Recognition of the UPF0250 protein E2O56_02265 by an antibody Fv

The starting design was a 233-residue antibody Fv modelled against the UPF0250 protein E2O56_02265 from Pseudomonadota.

Target sequence: MSKQESVFEFPCEFPIKVVGKAAPSFQTTIMDIVRRHVPDLTEDSVRSTGSKKGKFVSLTITIVATGREQLDSIYRDLSSCDSVLMAL

Starting design: VH: EVQLVESGGGLVKPGGSLRLSCAASGFTFSEYWMSWVRQTPEKRLEWVATINNGGSKTYFPDSVQGRFTISRDNAKNSLYLQMNSLRAEDTAVYYCARLQFLVSVNGLDSWGQGTTVTVSS VL: DIVMTQTPLSLSVTPGQPASISCKSSQSSVDSEGLSSVNWYLQKPGQSPQLLIYLVSNRFSGVPDRFSGSGSGTDFTLKISRVEAEDVGVYYCLQIHVTLLTFGGGTKVEIK

In silico complex, binder last:
Amino acid sequence: MSKQESVFEFPCEFPIKVVGKAAPSFQTTIMDIVRRHVPDLTEDSVRSTGSKKGKFVSLTITIVATGREQLDSIYRDLSSCDSVLMAL
Amino acid sequence: EVQLVESGGGLVKPGGSLRLSCAASGFTFSEYWMSWVRQTPEKRLEWVATINNGGSKTYFPDSVQGRFTISRDNAKNSLYLQMNSLRAEDTAVYYCARLQFLVSVNGLDSWGQGTTVTVSS
Amino acid sequence: DIVMTQTPLSLSVTPGQPASISCKSSQSSVDSEGLSSVNWYLQKPGQSPQLLIYLVSNRFSGVPDRFSGSGSGTDFTLKISRVEAEDVGVYYCLQIHVTLLTFGGGTKVEIK
Repeated sequence: MSKQESVFEFPCEFPIKVVGKAAPSFQTTIMDIVRRHVPDLTEDSVRSTGSKKGKFVSLTITIVATGREQLDSIYRDLSSCDSVLMAL
Repeated sequence: EVQLVESGGGLVKPGGSLRLSCAASGFTFSEYWMSWVRQTPEKRLEWVATINNGGSKTYFPDSVQGRFTISRDNAKNSLYLQMNSLRAEDTAVYYCARLQFLVSVNGLDSWGQGTTVTVSS
Repeated sequence: DIVMTQTPLSLSVTPGQPASISCKSSQSSVDSEGLSSVNWYLQKPGQSPQLLIYLVSNRFSGVPDRFSGSGSGTDFTLKISRVEAEDVGVYYCLQIHVTLLTFGGGTKVEIK
């Protein structure tokens, strides 16, 4: 009861944000990670933005999330990736 | 039950060194990022260091960059902070804290009790 | 550098009355889509800080529903709908931006 005070309504559209150093392979690496849990992920689902100083790339990957466990699995894999500086 | 227990604090002169330890239990330590956060005598909280779950990435604010080192031993469920070239402004209570990036919980979600470091002539 | 400006510095509240604490960032925590990485902490007297609210508005496990968080861009607010005696302590906001963690200066909440 008291473990979890917030409730997500699934399925829902969920924007996953991932920041890493600017590198040509970053988007492919991140998309591969997310696709493990979202097999129909396409390039249409992703937006890329460079930081103001050009050191970082931010990806926003919008999925239709099906559950909290799916999201936590994605974020756990992102957090374990050496290319990832931050995931939101 | 998540527990984090800091140790190694004490009195040290400016320019000296000190190594803090944090013993973790009640969770799979190797799956989590860890941070050190300090609380100054003025009660301000200041982030000091972060290390990822495998130990391959470390992060520091400019105020301690080059003087402090963060490390972990996942086999011993232990986190460390090596502090060199200590200054009076490093005087604080040092907390270790668990850092998560999940949708079910995000941020510094568990903190130890703290260990006091005093840098004084 | 990111600065988190927290107001007021202290707050004296009659039990059962609401309280509101503001935190303003010198740089937006939202890069484009309305998602922010801002957390709120309470440090009760003699204790370590404890997580109350994460990702702007989500209550951490065990946190009473009288606590609520809101905000976007640079402006964030913690509200306590009815302050109780166990709510005394110092409240801190935290912004996480890429690899940087920046705390607000704190707000001391007391019962009068």

All structures were computed, and the effect of each substitution was inferred from the predicted interface rather than measured. Binder residues are marked HC (heavy chain) or LC (light chain), and unmarked residues belong to the target. Numbering is sequential along each chain.

The third HC loop lay against a target helix. HC Leu102 touched Asp72, Tyr75 and Arg76, HC Val103 sat among Phe8, Phe14, Leu71 and Tyr75, and HC Ser104 hydrogen-bonded to Asp72. HC Trp33, HC Asn53 and HC Ser56 formed hydrogen bonds to the Ser79 backbone, Ser80 and Asp82, respectively. On the target's strands, HC Tyr59, LC Val98 and LC Thr99 gathered around Leu85, while LC Ile96 met Met86 and LC Leu35 met Leu88. This design was the first baseline, the running best from which each mutant was made and against which it was judged.

1. The first mutant changed LC serine 37 to isoleucine and LC serine 61 to tyrosine. The former had grazed Met86 and Leu88; the latter had no lasting contact. Predicted affinity was about the same, and the baseline stood. LC Ile37 rested against Leu88 and LC Tyr61 brushed Glu5, but HC Ser104 lost contact with Arg68, perhaps offsetting any gain.

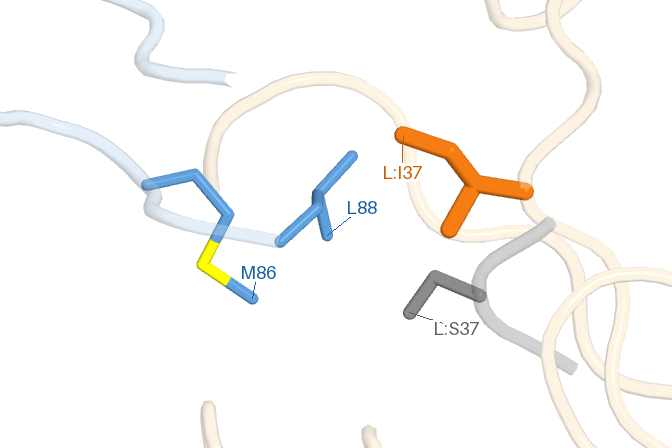
LC serine 37 to isoleucine, with the old side chain gray, the new one orange, and target Met86 and Leu88 blue. Here and below, any dashes link polar atoms that lie close in one sampled model; the text goes by what most predictions agree on, which may be fewer bonds.

2. Next came LC tyrosine 54 to phenylalanine, LC phenylalanine 60 to aspartate and LC serine 61 to glycine, all at positions without consistent target contact. The modelled interaction was essentially unchanged, and none was kept. LC Gly61 skimmed Lys3 and HC Phe101 settled against Ser79, apparently adding little.

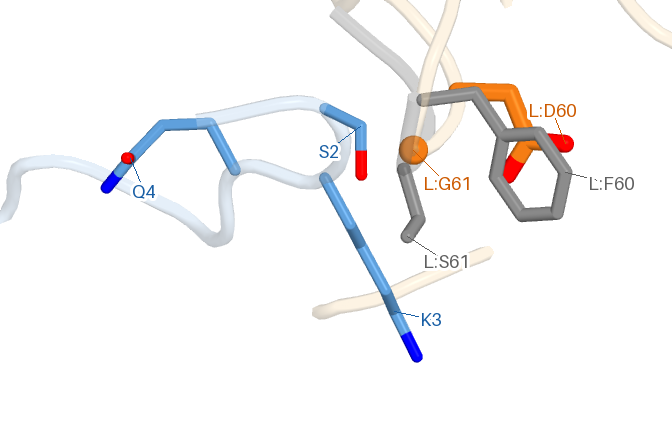
LC serine 61 to glycine and LC phenylalanine 60 to aspartate, with Ser2, Lys3 and Gln4.

3. HC serine 104 to aspartate was paired with LC aspartate 31 to glycine. Only the serine had engaged the target, at Arg68 and Asp72. Predicted affinity was far lower, and the Fv could not be placed reliably. A carboxylate facing Asp72 may have replaced a hydrogen bond with repulsion.

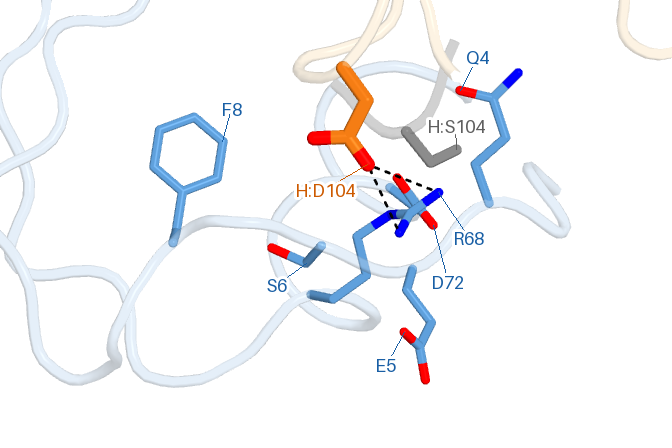
HC serine 104 to aspartate, with Phe8, Arg68 and Asp72.

4. The same Asp72 partner changed again, HC serine 104 to asparagine, alongside LC glutamate 33 to tyrosine at a noncontacting position. The pair was predicted to weaken binding greatly, leaving no dependable complex. Asparagine is neutral, so if HC position 104 was responsible, size may have mattered as well as charge.

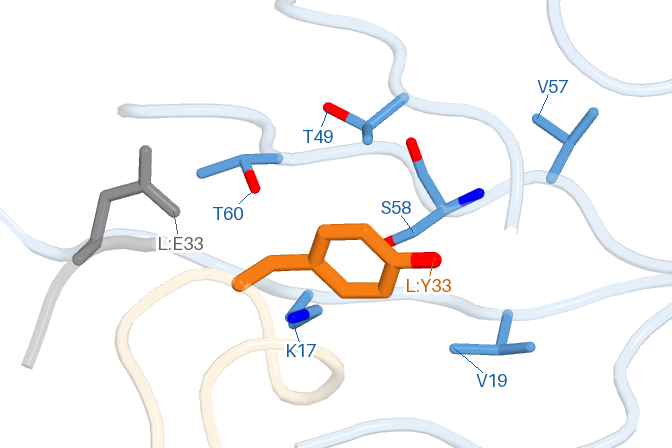
LC glutamate 33 to tyrosine, overlaid on the baseline pose with Lys17, Val19 and Ser58.

5. This mutant combined HC asparagine 52 to valine, HC phenylalanine 101 to leucine and LC leucine 35 to isoleucine. The asparagine had grazed Asp82, the phenylalanine had brushed Tyr75, Ser79 and Ala87, and the leucine had lain against Leu88. The modelled interaction became much weaker. With the binding geometry uncertain, no single cause could be identified.

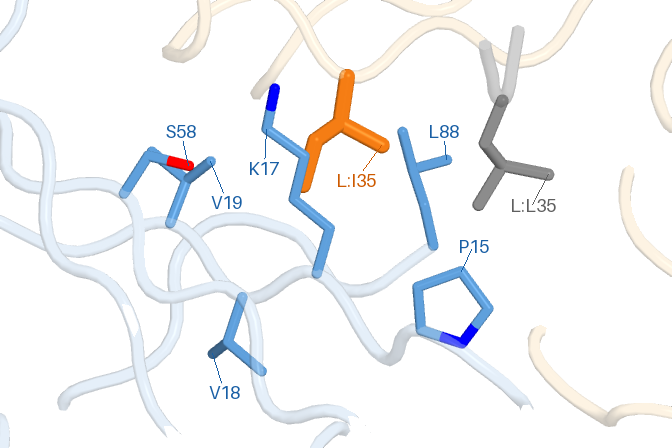
LC leucine 35 to isoleucine, overlaid on the baseline pose with Lys17, Val19 and Leu88.

6. HC valine 103 to alanine shortened the side chain among Phe8, Phe14, Leu71 and Tyr75, while LC valine 98 to threonine altered one touching Val19, Phe56 and Leu85. Predicted affinity was higher, and this became the baseline. The alanine lost Phe8 and a backbone hydrogen bond to Asp72; the threonine kept only Leu85. Elsewhere, HC Leu102 and HC Ser104 shed contacts, but HC Glu31 gained a salt bridge to Arg76 and HC Asn106 a hydrogen bond to the Ala87 backbone. The benefit may have come from this resettling.

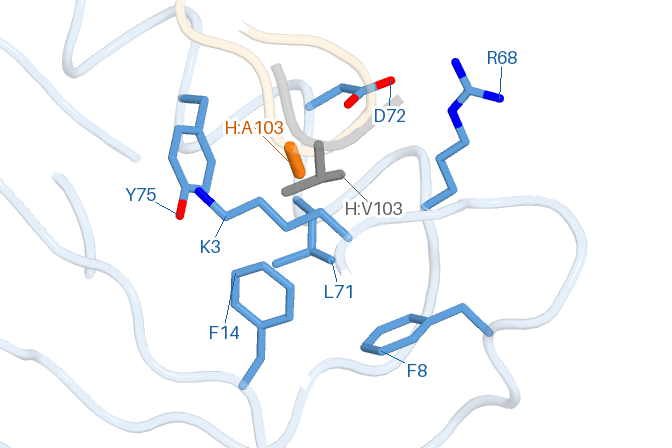
HC valine 103 to alanine, with Phe8, Phe14, Leu71 and Tyr75.

7. HC phenylalanine 101 to tyrosine came with LC aspartate 31 to threonine and LC glycine 34 to tyrosine. The phenylalanine had rested on Met86 and Ala87, while the others had skimmed Lys52 and Ser58, respectively. The modelled interaction got weaker. LC Tyr34 reached Lys17, but LC Thr31 had no lasting partner and HC Tyr101 kept only Met86. Its hydroxyl may have suited that nonpolar patch poorly.

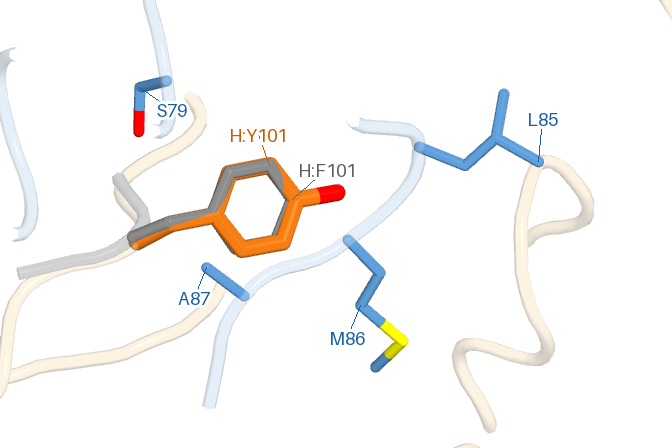
HC phenylalanine 101 to tyrosine, with Ser79, Met86 and Ala87.

8. The substitutions were HC asparagine 53 to proline, HC threonine 58 to serine and LC leucine 35 to methionine. The asparagine had hydrogen-bonded to Ser80, the threonine had no regular partner, and the leucine had spanned Lys17, Val18, Val19, Met86 and Leu88. Predicted affinity was much lower, with no credible placement. Proline cannot reproduce asparagine's side-chain hydrogen bonding, one plausible cause.

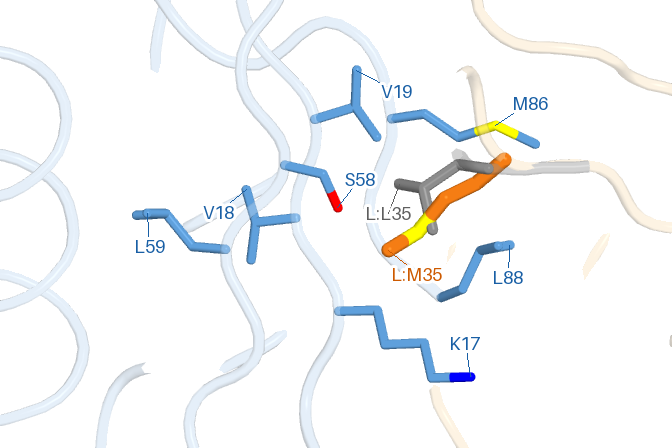
LC leucine 35 to methionine, with Lys17, Val19, Met86 and Leu88.

9. HC leucine 102 to isoleucine altered a contact with Tyr75, and LC serine 32 to tyrosine enlarged a residue grazing Gly50, Ser51 and Lys52. Together they were predicted to weaken binding severely. No reliable structure emerged, so crowding by the shifted branch or the new ring remained conjecture.

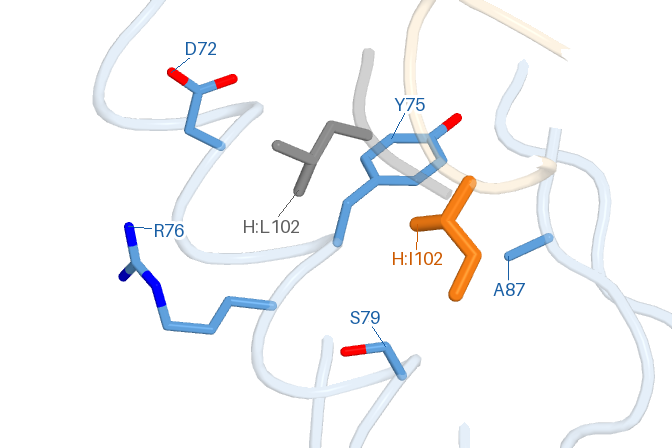
HC leucine 102 to isoleucine, with Asp72, Tyr75 and Arg76.

10. HC glutamate 31 to isoleucine replaced the salt-bridge partner of Arg76, and LC asparagine 58 to aspartate changed a noncontacting residue. The modelled interaction became far weaker and its geometry uncertain. Isoleucine cannot pair with arginine's charge, which probably contributed.

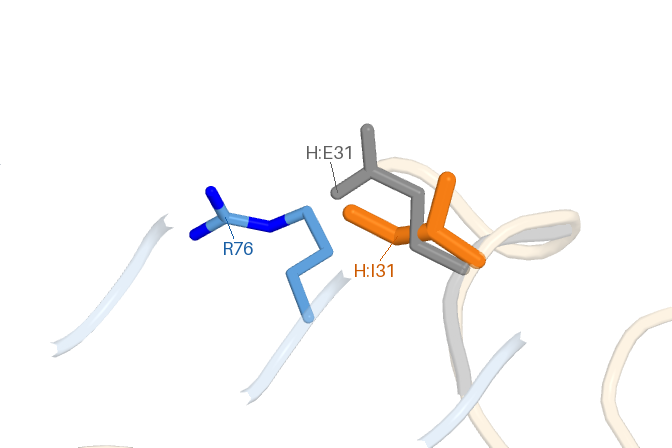
HC glutamate 31 to isoleucine, overlaid on the baseline pose with Arg76.

11. This mutant joined HC lysine 57 to glutamate, HC phenylalanine 101 to methionine and HC alanine 103 to proline. The lysine had brushed Asp82, the phenylalanine had covered Met86 and Ala87, and the alanine had touched Phe14, Leu71 and Tyr75. The modelled interaction got stronger, and all three entered the baseline. HC Glu57 formed a salt bridge with Lys21, HC Met101 held Met86, and HC Pro103 lay against Phe14 and Tyr75, although HC Asn106 lost its hydrogen bond. The new charge pair or a loop stiffened by proline could explain the gain.

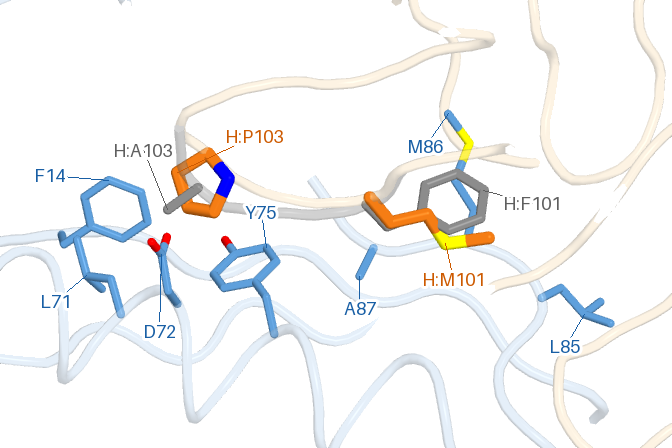
HC alanine 103 to proline and HC phenylalanine 101 to methionine, with Phe14, Tyr75 and Met86.

12. HC tryptophan 33 to tyrosine accompanied LC threonine 98 to methionine. Both old residues had touched Leu85, and the tryptophan had hydrogen-bonded to the Ser79 backbone. Predicted affinity was far lower. The tyrosine bonded to the Val84 backbone instead, and the methionine reached Val19 and Phe56. Neither held Leu85, suggesting that its coverage mattered.

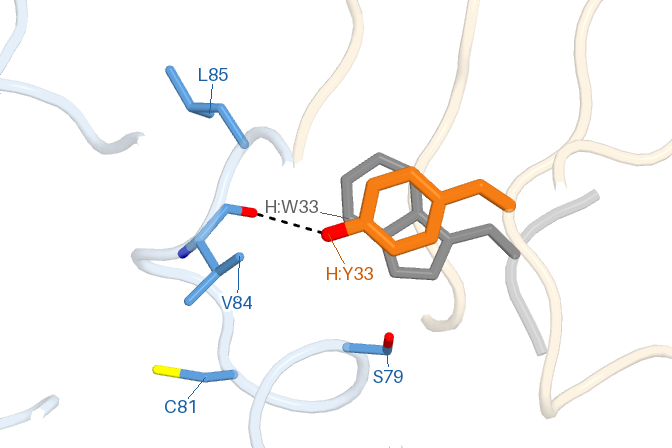
HC tryptophan 33 to tyrosine, with Ser79, Val84 and Leu85.

13. HC leucine 99 to tyrosine, at a noncontacting position, was combined with the reversion of LC threonine 98 to valine, beside Leu85. The pair was predicted to strengthen binding greatly and was carried forward. Valine regained Val19 and Phe56 while keeping Leu85, plausibly because a methyl suited them better than a hydroxyl. HC Met101 added Ser79 and Ala87, and HC Pro103 added Leu71, though LC Leu35 lost contacts. HC Tyr99 had no steady target partner but may have supported its loop. Since threonine had featured in an earlier gain, valine's advantage, if any, could depend on its neighbours.

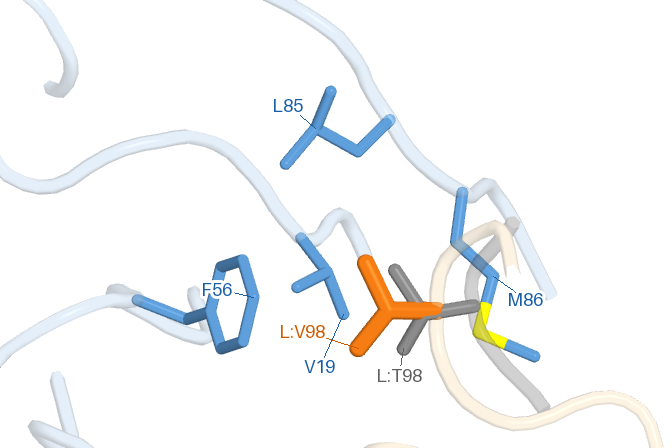
LC threonine 98 to valine, with Val19, Phe56 and Leu85.

14. The substitutions were HC glutamate 31 to isoleucine, HC asparagine 52 to aspartate and LC leucine 35 to tyrosine. The old residues had, respectively, paired with Arg76, hydrogen-bonded to Asp82 and touched Val19. Predicted affinity was much lower, without a trustworthy pose. A lost salt bridge, repulsion from Asp82 and added bulk were all possible causes.

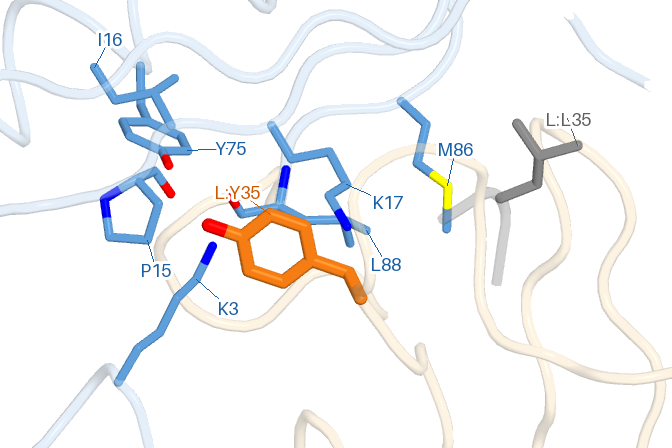
LC leucine 35 to tyrosine, overlaid on the baseline pose with Lys17, Met86 and Leu88.

15. HC proline 103 to leucine came with LC tyrosine 54 to leucine. The proline had nestled among Phe14, Leu71 and Tyr75; the tyrosine had grazed Gln4. The modelled interaction weakened sharply. HC Leu103 touched Arg68 and Leu71 but neither aromatic ring, HC Ser104 turned to Tyr75 and Leu88, and LC Ile96 left Met86. LC Leu54 made no lasting contact. Leucine may have been too large for proline's niche, displacing the loop.

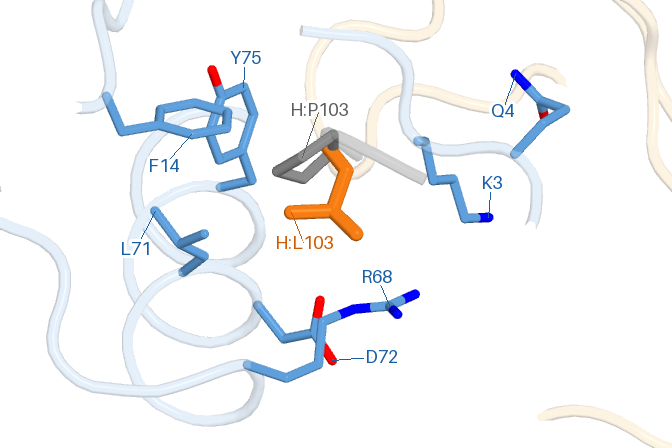
HC proline 103 to leucine, with Phe14, Arg68, Leu71 and Tyr75.

16. HC serine 104 to valine was paired with HC asparagine 106 to aspartate. In this baseline, the serine touched Arg68 and the asparagine again hydrogen-bonded to the Ala87 backbone. Binding was predicted to weaken greatly, and no convincing arrangement was found. Valine may have crowded the site, while aspartate lacks the amide that could donate to a backbone carbonyl.

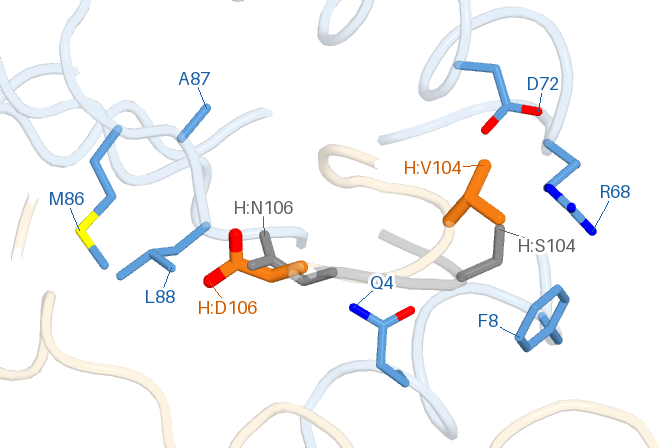
HC serine 104 to valine and HC asparagine 106 to aspartate, overlaid on the baseline pose with Arg68, Asp72 and Ala87.

The best design was mutant 13, with a confidently modelled interface and far higher predicted affinity than the start. It carried HC lysine 57 to glutamate, HC leucine 99 to tyrosine, HC phenylalanine 101 to methionine and HC valine 103 to proline, with the original LC.

Final design: VH: EVQLVESGGGLVKPGGSLRLSCAASGFTFSEYWMSWVRQTPEKRLEWVATINNGGSETYFPDSVQGRFTISRDNAKNSLYLQMNSLRAEDTAVYYCARYQMLPSVNGLDSWGQGTTVTVSS VL: DIVMTQTPLSLSVTPGQPASISCKSSQSSVDSEGLSSVNWYLQKPGQSPQLLIYLVSNRFSGVPDRFSGSGSGTDFTLKISRVEAEDVGVYYCLQIHVTLLTFGGGTKVEIK

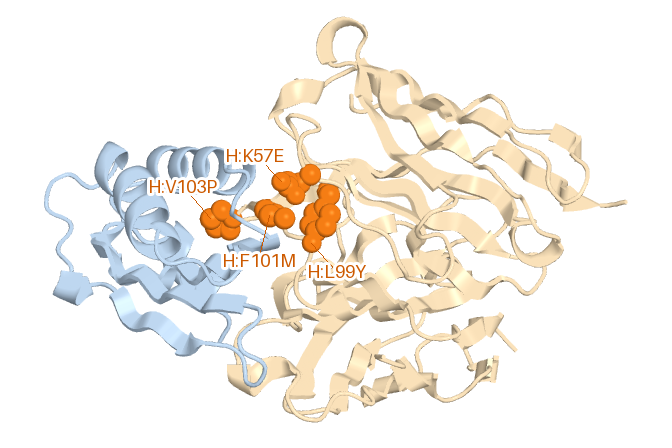
The final complex, with the target pale blue, the binder pale orange and side chains differing from the start as orange spheres.

Because substitutions always came in groups, individual preferences remained inferences. The predictions favored a compact nonpolar residue, such as proline, at HC 103 against Phe14, Leu71 and Tyr75. They also favored nonpolar cover of the strands, with HC Met101 and LC Ile96 on Met86, LC Leu35 on Val19, and HC Trp33, HC Tyr59 and LC Val98 around Leu85. Around this core they favored matched polar partners: HC Glu31 for Arg76, HC Asn53 for Ser80, HC Asn52 and HC Ser56 for Asp82, and HC Asn106 for the Ala87 backbone. They disfavored mutants that enlarged HC Ser104, put leucine at HC 103, replaced HC Leu102 or LC Leu35, uncovered Leu85, or set negative charge beside Asp72 or Asp82.